Q: The target is S-(hydroxymethyl)glutathione dehydrogenase from Enterobacterales, possibly just one domain of it. Its sequence is: MHISFNLFLFKKAIEEELNIVEWNPNTEQLGEMRNEILKLNGDEDISEVEKIVFSIYKKPIKQMIFNGLDTSRASSLLAKINALPNKK

The starting binder is an antibody Fv, numbered sequentially along each chain: VH: QVQLQQSGPRLVRPSQTLSLTCAISGDSITDTSYLWSWIRQSPSRGLEWLGRTYYYQRWYNDYAVSVKSRITVNPDTSRNQFTLQLNSVTPEDTALYYCARTNVLDDEEYFDYWGQGTLVTVSS VL: QSALTQPASVSGSPGQSITISCTGTSSDDDYEMLVSWYQQHPDKAPKVLLYDNSKRASGVSSRFSGSKSGNTASLTISGLQAEDQADYHCSSKADDTSQVFGGGTKLTVL

Structure prediction before any mutation:
Amino acid sequence: MHISFNLFLFKKAIEEELNIVEWNPNTEQLGEMRNEILKLNGDEDISEVEKIVFSIYKKPIKQMIFNGLDTSRASSLLAKINALPNKK
Amino acid sequence: QVQLQQSGPRLVRPSQTLSLTCAISGDSITDTSYLWSWIRQSPSRGLEWLGRTYYYQRWYNDYAVSVKSRITVNPDTSRNQFTLQLNSVTPEDTALYYCARTNVLDDEEYFDYWGQGTLVTVSS
Amino acid sequence: QSALTQPASVSGSPGQSITISCTGTSSDDDYEMLVSWYQQHPDKAPKVLLYDNSKRASGVSSRFSGSKSGNTASLTISGLQAEDQADYHCSSKADDTSQVFGGGTKLTVL
Repeated sequence: MHISFNLFLFKKAIEEELNIVEWNPNTEQLGEMRNEILKLNGDEDISEVEKIVFSIYKKPIKQMIFNGLDTSRASSLLAKINALPNKK
Repeated sequence: QVQLQQSGPRLVRPSQTLSLTCAISGDSITDTSYLWSWIRQSPSRGLEWLGRTYYYQRWYNDYAVSVKSRITVNPDTSRNQFTLQLNSVTPEDTALYYCARTNVLDDEEYFDYWGQGTLVTVSS
Repeated sequence: QSALTQPASVSGSPGQSITISCTGTSSDDDYEMLVSWYQQHPDKAPKVLLYDNSKRASGVSSRFSGSKSGNTASLTISGLQAEDQADYHCSSKADDTSQVFGGGTKLTVL
């Protein structure tokens, strides 16, 4: 699959923040996810990001399981998205 | 003006590790618009992309399947350079080695600056 | 072997136009092949000519142009000059993270 380097990095950021170990989104899905996530304020629980991702991907996603509470916020992901090399 | 200057030994014995360095001037190795790649050229296989390193929040690497078990590409931000290590070399690794900058702006992906090349011979 | 196929050699006379092809070895409905082209003179490193199939790199003459149809990208050199005698390489993504090069084409200017 050929996706732009910007979307490739976005995909990596999602994988890191949501601990995804296996999935195969296409360009259209990744673009839509990025657009919807950019609407967040950053104060949201990471579970709000997961809801967006799962609603667009619509397939099972394999994630690494944690034993503790996950109190991550959307702001970390938003910072990564805003740092993507998408300028001319 | 961006320049990539290569250095490293030109003769390596079989089973040893090939090590090369690429020093960058006119740009920062942490510039998120660029990736830092190694490519080699031999008469039998032509140009062959080997792998890359790049900075985005942290350091990442991607390697060609053909060498993935033997290759490491390391950045050195304090010296603004990156290295190639290729373990367990054989005479088939004899080649002209290039470092190159990969431009990824505007969803493009191409090698816009190349080092001068280092001919590495793997021989007893 | 390379996943991109180029002719081993092409030739032309000064002032003519020549075309060098670069053909992917597999077709994939989910991919759009994007090709970059490099010129390499003897004992020199490659230098980028074109990227995204048809966009010229900075400082590259408009005599160099590119196109793509299906699985085949083409580099066209118009108004052929002696200094165009060189090896020409195409490159494309092999997957999300890797690159592949064609076998190279030696252009002789007669």

Where does it sit?

A: Across both ends of the target sequence. The light chain meets target Met1, His2, Ile3 and Phe8, while the heavy chain surrounds target Phe5 and reaches the stretch from Lys80 to Lys88. All structures and outcomes here are computed, with nothing measured in a lab.

Q: The first trial is light K93H, at a CDR-L3 lysine that rests against target His2. Is it predicted to strengthen or weaken binding?

A: To weaken it, so the start remains the working design. The variant has no reliable pose, but histidine may lack the reach or charge that suits lysine here.

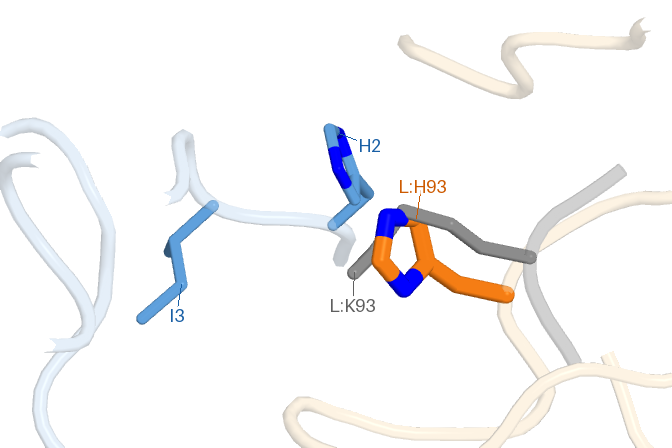
Light K93H beside target His2 and Ile3, with the old side chain gray, the new one orange and target residues blue. These views use one predicted model apiece and draw its polar contacts as dashes; the text goes by what most predictions agree on, which may be fewer bonds.

Q: Light Tyr31 touches target Met1, and light Asp96 touches target Ile3 and Phe8. In the model, do light Y31K and D96T together tighten or loosen the complex?

A: They loosen it, and the new contacts are uncertain. Losing either the aromatic ring or the carboxylate could be responsible.

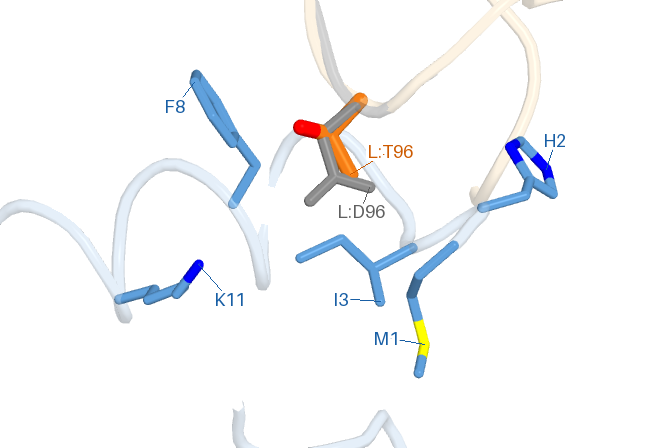
Light D96T, laid onto the earlier design's pose, near target Ile3 and Phe8.

Q: Heavy Ser33 grazes target Pro85, and heavy Tyr54 lies against target Phe5. Is heavy S33I with Y54R bad news for predicted binding?

A: Yes, very bad news. No dependable pose emerges. Replacing an aromatic neighbour of target Phe5 with a charge is a plausible cause, though the bulkier isoleucine may contribute.

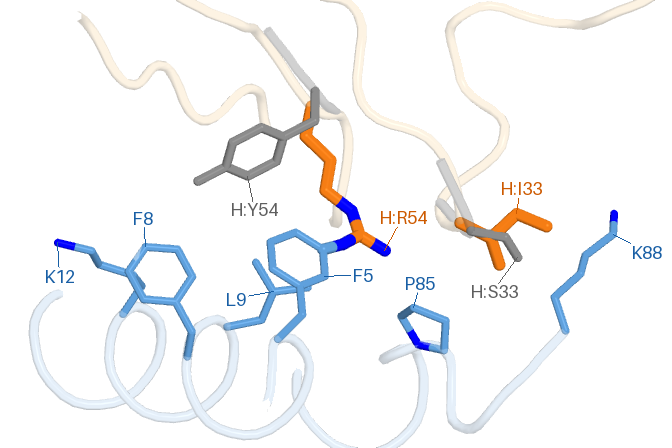
Heavy Y54R and S33I with target Phe5, Leu9 and Pro85.

Q: Light D96Y changes only the aspartate beside target Ile3 and Phe8. Would it be expected to mature affinity?

A: No, predicted affinity erodes sharply, and the binder cannot be placed with confidence. Despite the hydrophobic neighbours, this spot may need a short, polar side chain.

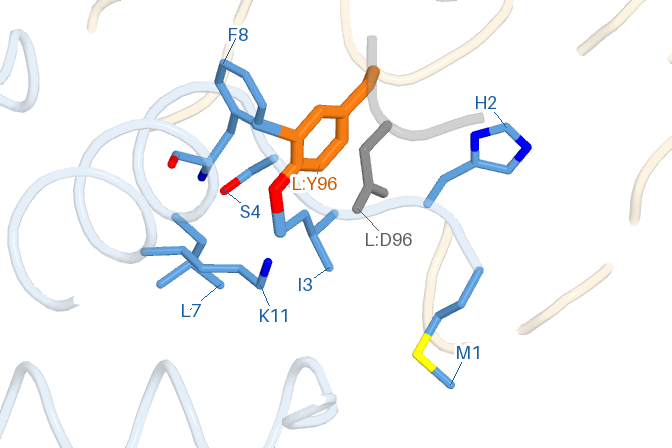
Light D96Y with target Ile3, Phe8 and Lys11.

Q: Consider light K93A, which trims the lysine next to target His2. Does it raise, lower or preserve modelled binding?

A: It lowers it. There is no trustworthy structure to inspect, but with histidine and alanine both falling short, lysine's length or charge probably matters.

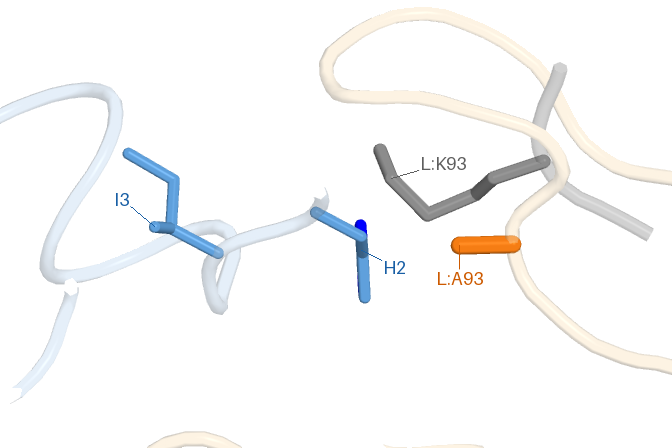
Light K93A beside target His2 and Ile3.

Q: Heavy Val104 contacts target Phe5, and light Tyr31 contacts target Met1. Up, down or flat: predicted binding after heavy V104K and light Y31V?

A: Far down, with the pose unresolved. A charged lysine probably suits the target's phenyl ring poorly, although the loss of the tyrosine cannot be separated from that.

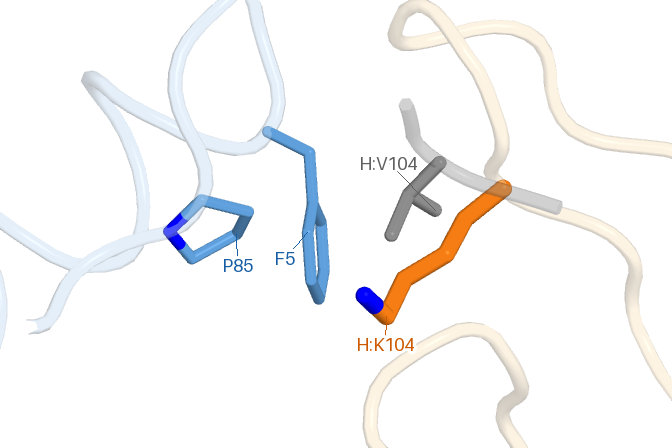
Heavy V104K with target Phe5 and Pro85.

Q: In CDR-H2, heavy Tyr56 lies against target Leu9, Ala83 and Leu84 and hydrogen-bonds to the Lys80 backbone. Heavy Tyr60 touches target Lys12. Are heavy Y56F and Y60N predicted to strengthen or weaken binding?

A: To strengthen it, and both enter the working design. Heavy Phe56 keeps the hydrophobic contacts and touches target Lys80 without the hydrogen bond. Heavy Asn60 only brushes target Lys12, and light Tyr31 gains contact with target Ile3. The largely nonpolar patch may prefer a ring without a hydroxyl, but neither mutation can be credited alone.

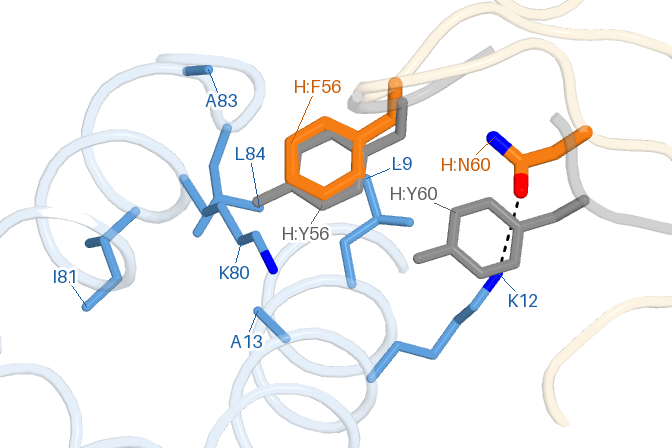
Heavy Y56F and Y60N with target Leu9, Lys12, Lys80, Ala83 and Leu84.

Q: Light Lys93 now skims target His2 and Ile3, and light Asp95 has a backbone hydrogen bond to that histidine. Do light K93F and D95A tighten or loosen the modelled complex?

A: They loosen it. The pose shifts, leaving light Phe93 just in reach of target Phe5, and light Ala95 grazing target Ile3 without the hydrogen bond. Other contacts come and go: light Leu34 meets target His2, while heavy Asp107 stops resting on target Ser4. The original pair may help align the binder with the target's N-terminus.

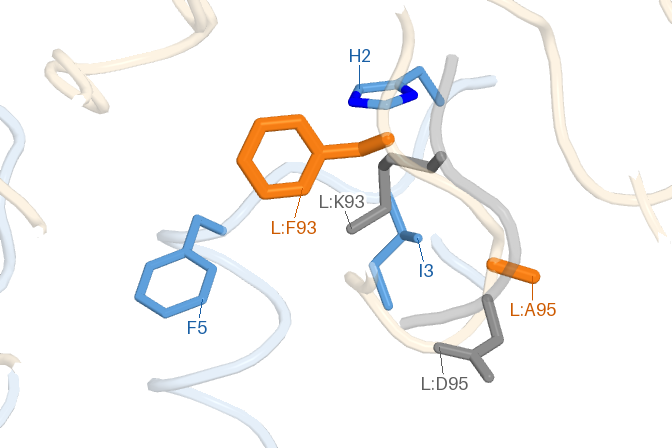
Light K93F and D95A with target His2, Ile3 and Phe5.

Q: Heavy Leu35 and Tyr54 both press on target Phe5, and the tyrosine also meets target Leu9. Does the prediction hold bad news for heavy L35E with Y54S?

A: Yes, binding is expected to be far weaker. No convincing pose results, but adding a charge and removing a ring would plausibly strip target Phe5 of its hydrophobic cover.

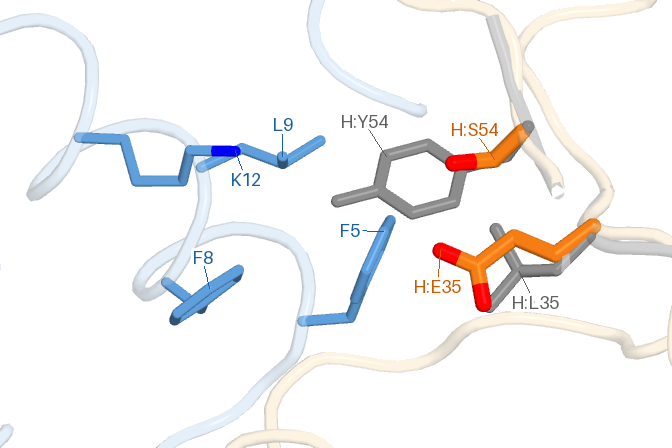
Heavy Y54S and L35E, laid onto the earlier design's pose, near target Phe5 and Leu9.

Q: Light Ser98 has no lasting contact with the target. Would light S98T count as affinity-maturing in the model?

A: No, predicted affinity stays about flat, and the mutation is not kept. Threonine also stays clear of the target, so its extra methyl probably has little to affect.

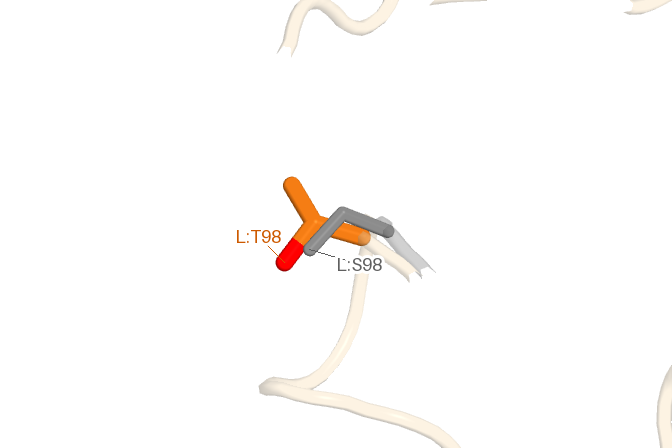
Light S98T, with no target residue close enough to draw.

Q: Consider heavy L35H with light D96E. The leucine touches target Phe5, while the aspartate touches target Phe8 and hydrogen-bonds to the Ile3 backbone. Does the pair raise, lower or preserve computed binding?

A: It lowers it greatly, leaving no clear pose. Histidine may be too polar beside target Phe5, or glutamate too long for the backbone bond, or both.

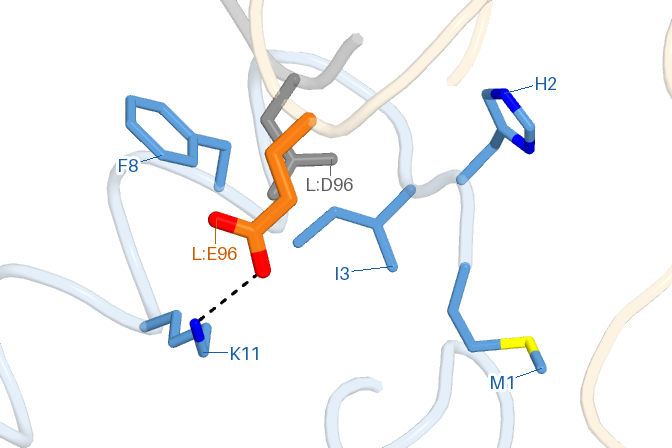
Light D96E with target His2, Ile3 and Phe8.

Q: Heavy Gln57 leans on target Lys80. Is predicted binding up, down or flat after heavy Q57T?

A: Roughly flat, so the working design keeps glutamine. Threonine makes the same contact, which suggests some tolerance here.

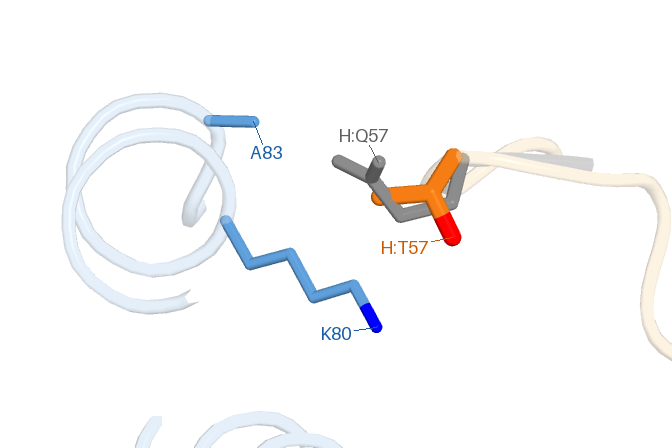
Heavy Q57T with target Lys80 and Ala83.

Q: Heavy Thr102, in CDR-H3, makes no consistent target contact. Is heavy T102F predicted to strengthen or weaken binding?

A: To strengthen it greatly, and it joins the working design. Phenylalanine makes no consistent target contact either, but its loop gains hydrogen bonds: the heavy Val104 backbone and heavy Asp107 to target Asn6, and heavy Asp106 to target Pro85, backbone to backbone. Heavy Phe56 loses touch with target Lys80, as does light Tyr31 with target Ile3. The effect seems indirect, perhaps because the ring braces CDR-H3 in a shape that fits the target.

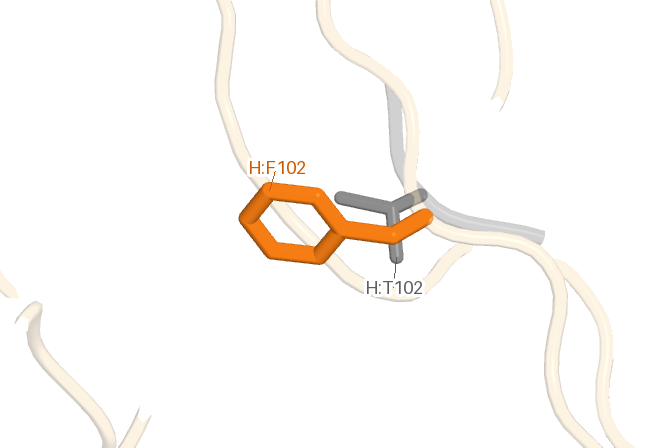
Heavy T102F, with no target residue near enough to show.

Q: Heavy Glu109 hydrogen-bonds to the backbone of target Phe5, and light Asp96 still holds target Ile3 and Phe8. Do heavy E109A and light D96R tighten or loosen the computed complex?

A: They loosen it severely. The binder adopts a different pose, with heavy Ala109 off the target and light Arg96 forming a salt bridge to target Glu15 and a hydrogen bond to the Val21 backbone. These new bonds apparently cannot replace the acidic residues' hold on the N-terminal backbone.

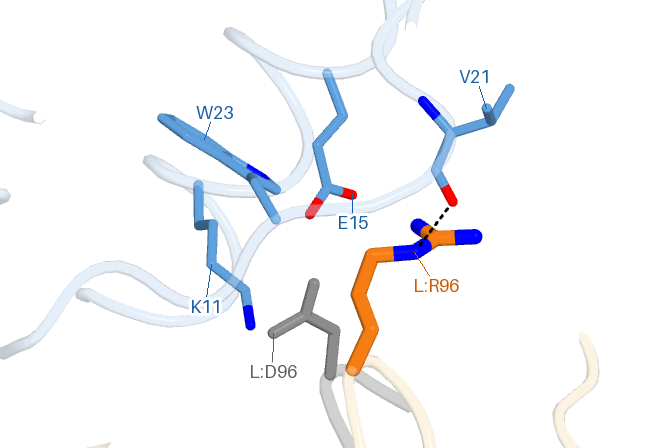
Light D96R, with the old binder laid onto the new pose, near target Glu15 and Val21.

Q: Heavy Asp106 bonds to the backbone of target Pro85, Lys87 and Lys88 and lies along Lys88. Is heavy D106Y, paired with light D96R beside target Ile3 and Phe8, bad news for modelled binding?

A: Yes, very bad. Heavy Tyr106 instead contacts target Asn86 and bonds to it backbone to backbone, and CDR-H3 loses hydrogen bonds to target Asn6. Light Arg96 keeps target Phe8 but drops the Ile3 bond and sits near target Lys11. Both charge repulsion and a poorer grip on the target's tail could contribute.

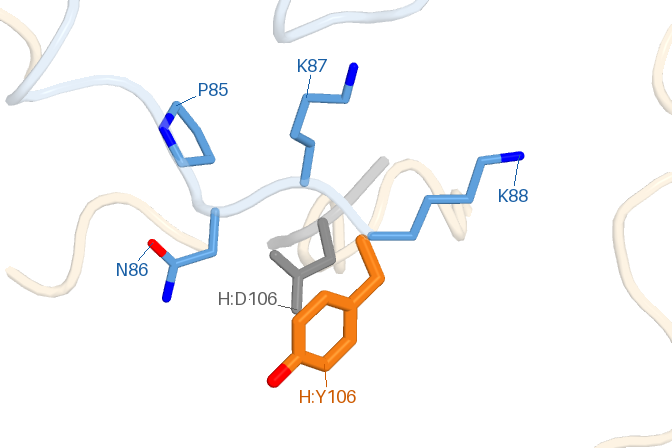
Heavy D106Y with target Pro85, Asn86, Lys87 and Lys88.

Q: Heavy Leu35 touches target Phe5, and heavy Leu105 touches target Pro85 and Lys87. Would heavy L35W with L105F be expected to mature affinity?

A: No, expected affinity erodes. Both rings keep the old contacts, with tryptophan adding target Leu9 and phenylalanine adding target Asn86, and other binder residues close in on target Phe5. However, heavy Tyr54 leaves that residue, and target Lys88 loses its packing with heavy Asp106 and its salt bridge with heavy Glu108. The extra bulk may displace better interactions than it creates.

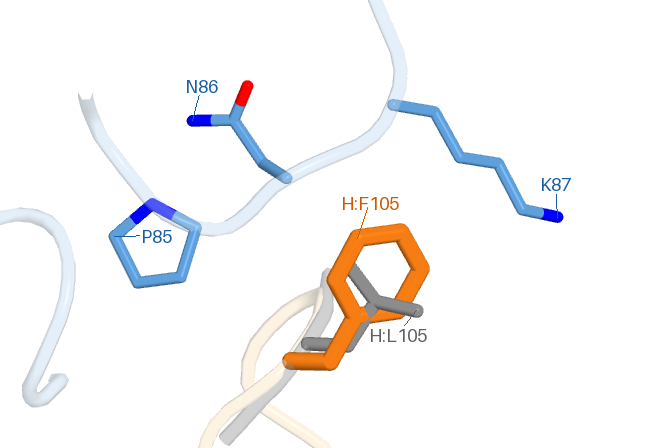
Heavy L105F with target Pro85, Asn86 and Lys87.

Q: Consider heavy L105D with D107L. The leucine sits against target Pro85 and Lys87, and the aspartate hydrogen-bonds to target Ser4 and Asn6. Does the exchange raise, lower or preserve predicted binding?

A: It lowers it. Heavy Asp105 hardly reaches target Asn86, heavy Leu107 finds no stable partner, and neighbouring loop residues lose hydrogen bonds to target Asn6, Pro85 and Lys87. The loop has the same composition, but its polar and nonpolar groups probably now face unsuitable surfaces.

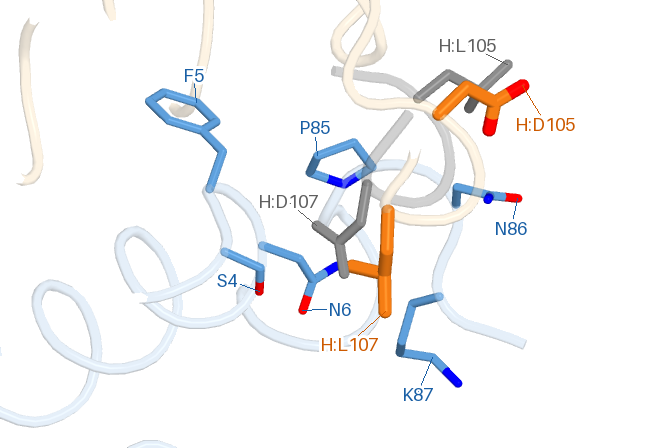
Heavy D107L and L105D with target Ser4, Asn6, Pro85 and Lys87.

Q: Which design ranks best overall?

A: The one carrying heavy Y56F, Y60N and T102F. It is predicted to bind far better than the start, with moderate confidence in its interface. Its sequence is: VH: QVQLQQSGPRLVRPSQTLSLTCAISGDSITDTSYLWSWIRQSPSRGLEWLGRTYYFQRWNNDYAVSVKSRITVNPDTSRNQFTLQLNSVTPEDTALYYCARFNVLDDEEYFDYWGQGTLVTVSS VL: QSALTQPASVSGSPGQSITISCTGTSSDDDYEMLVSWYQQHPDKAPKVLLYDNSKRASGVSSRFSGSKSGNTASLTISGLQAEDQADYHCSSKADDTSQVFGGGTKLTVL

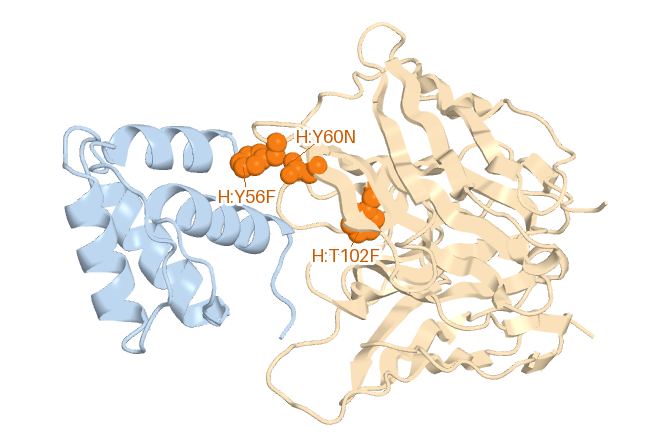
The whole final complex, with the target pale blue, the binder pale orange and the side chains changed from the start as orange spheres.

Q: What does this target want from a binder?

A: The predictions favor hydrophobic cover for target Phe5 and Leu9, supplied by heavy Leu35, Tyr54, Phe56 and Val104, with heavy Leu105 against target Pro85. Around that core they favor acidic hydrogen-bond acceptors: heavy Asp106 at the target's tail, heavy Asp107 at target Ser4 and Asn6, and heavy Glu109 and light Asp96 on the N-terminal backbone. They also prefer lysine at light 93 and phenylalanine at heavy 102, the latter probably as loop support. Heavy 57 and light 98 tolerate threonine.

They disfavor charged or polar replacements around target Phe5, extra bulk at heavy 35 and 105 together, and giving up those acidic residues, though much of that evidence comes from paired mutations. The most direct warnings are against shortening light Lys93 and putting a large ring in place of light Asp96.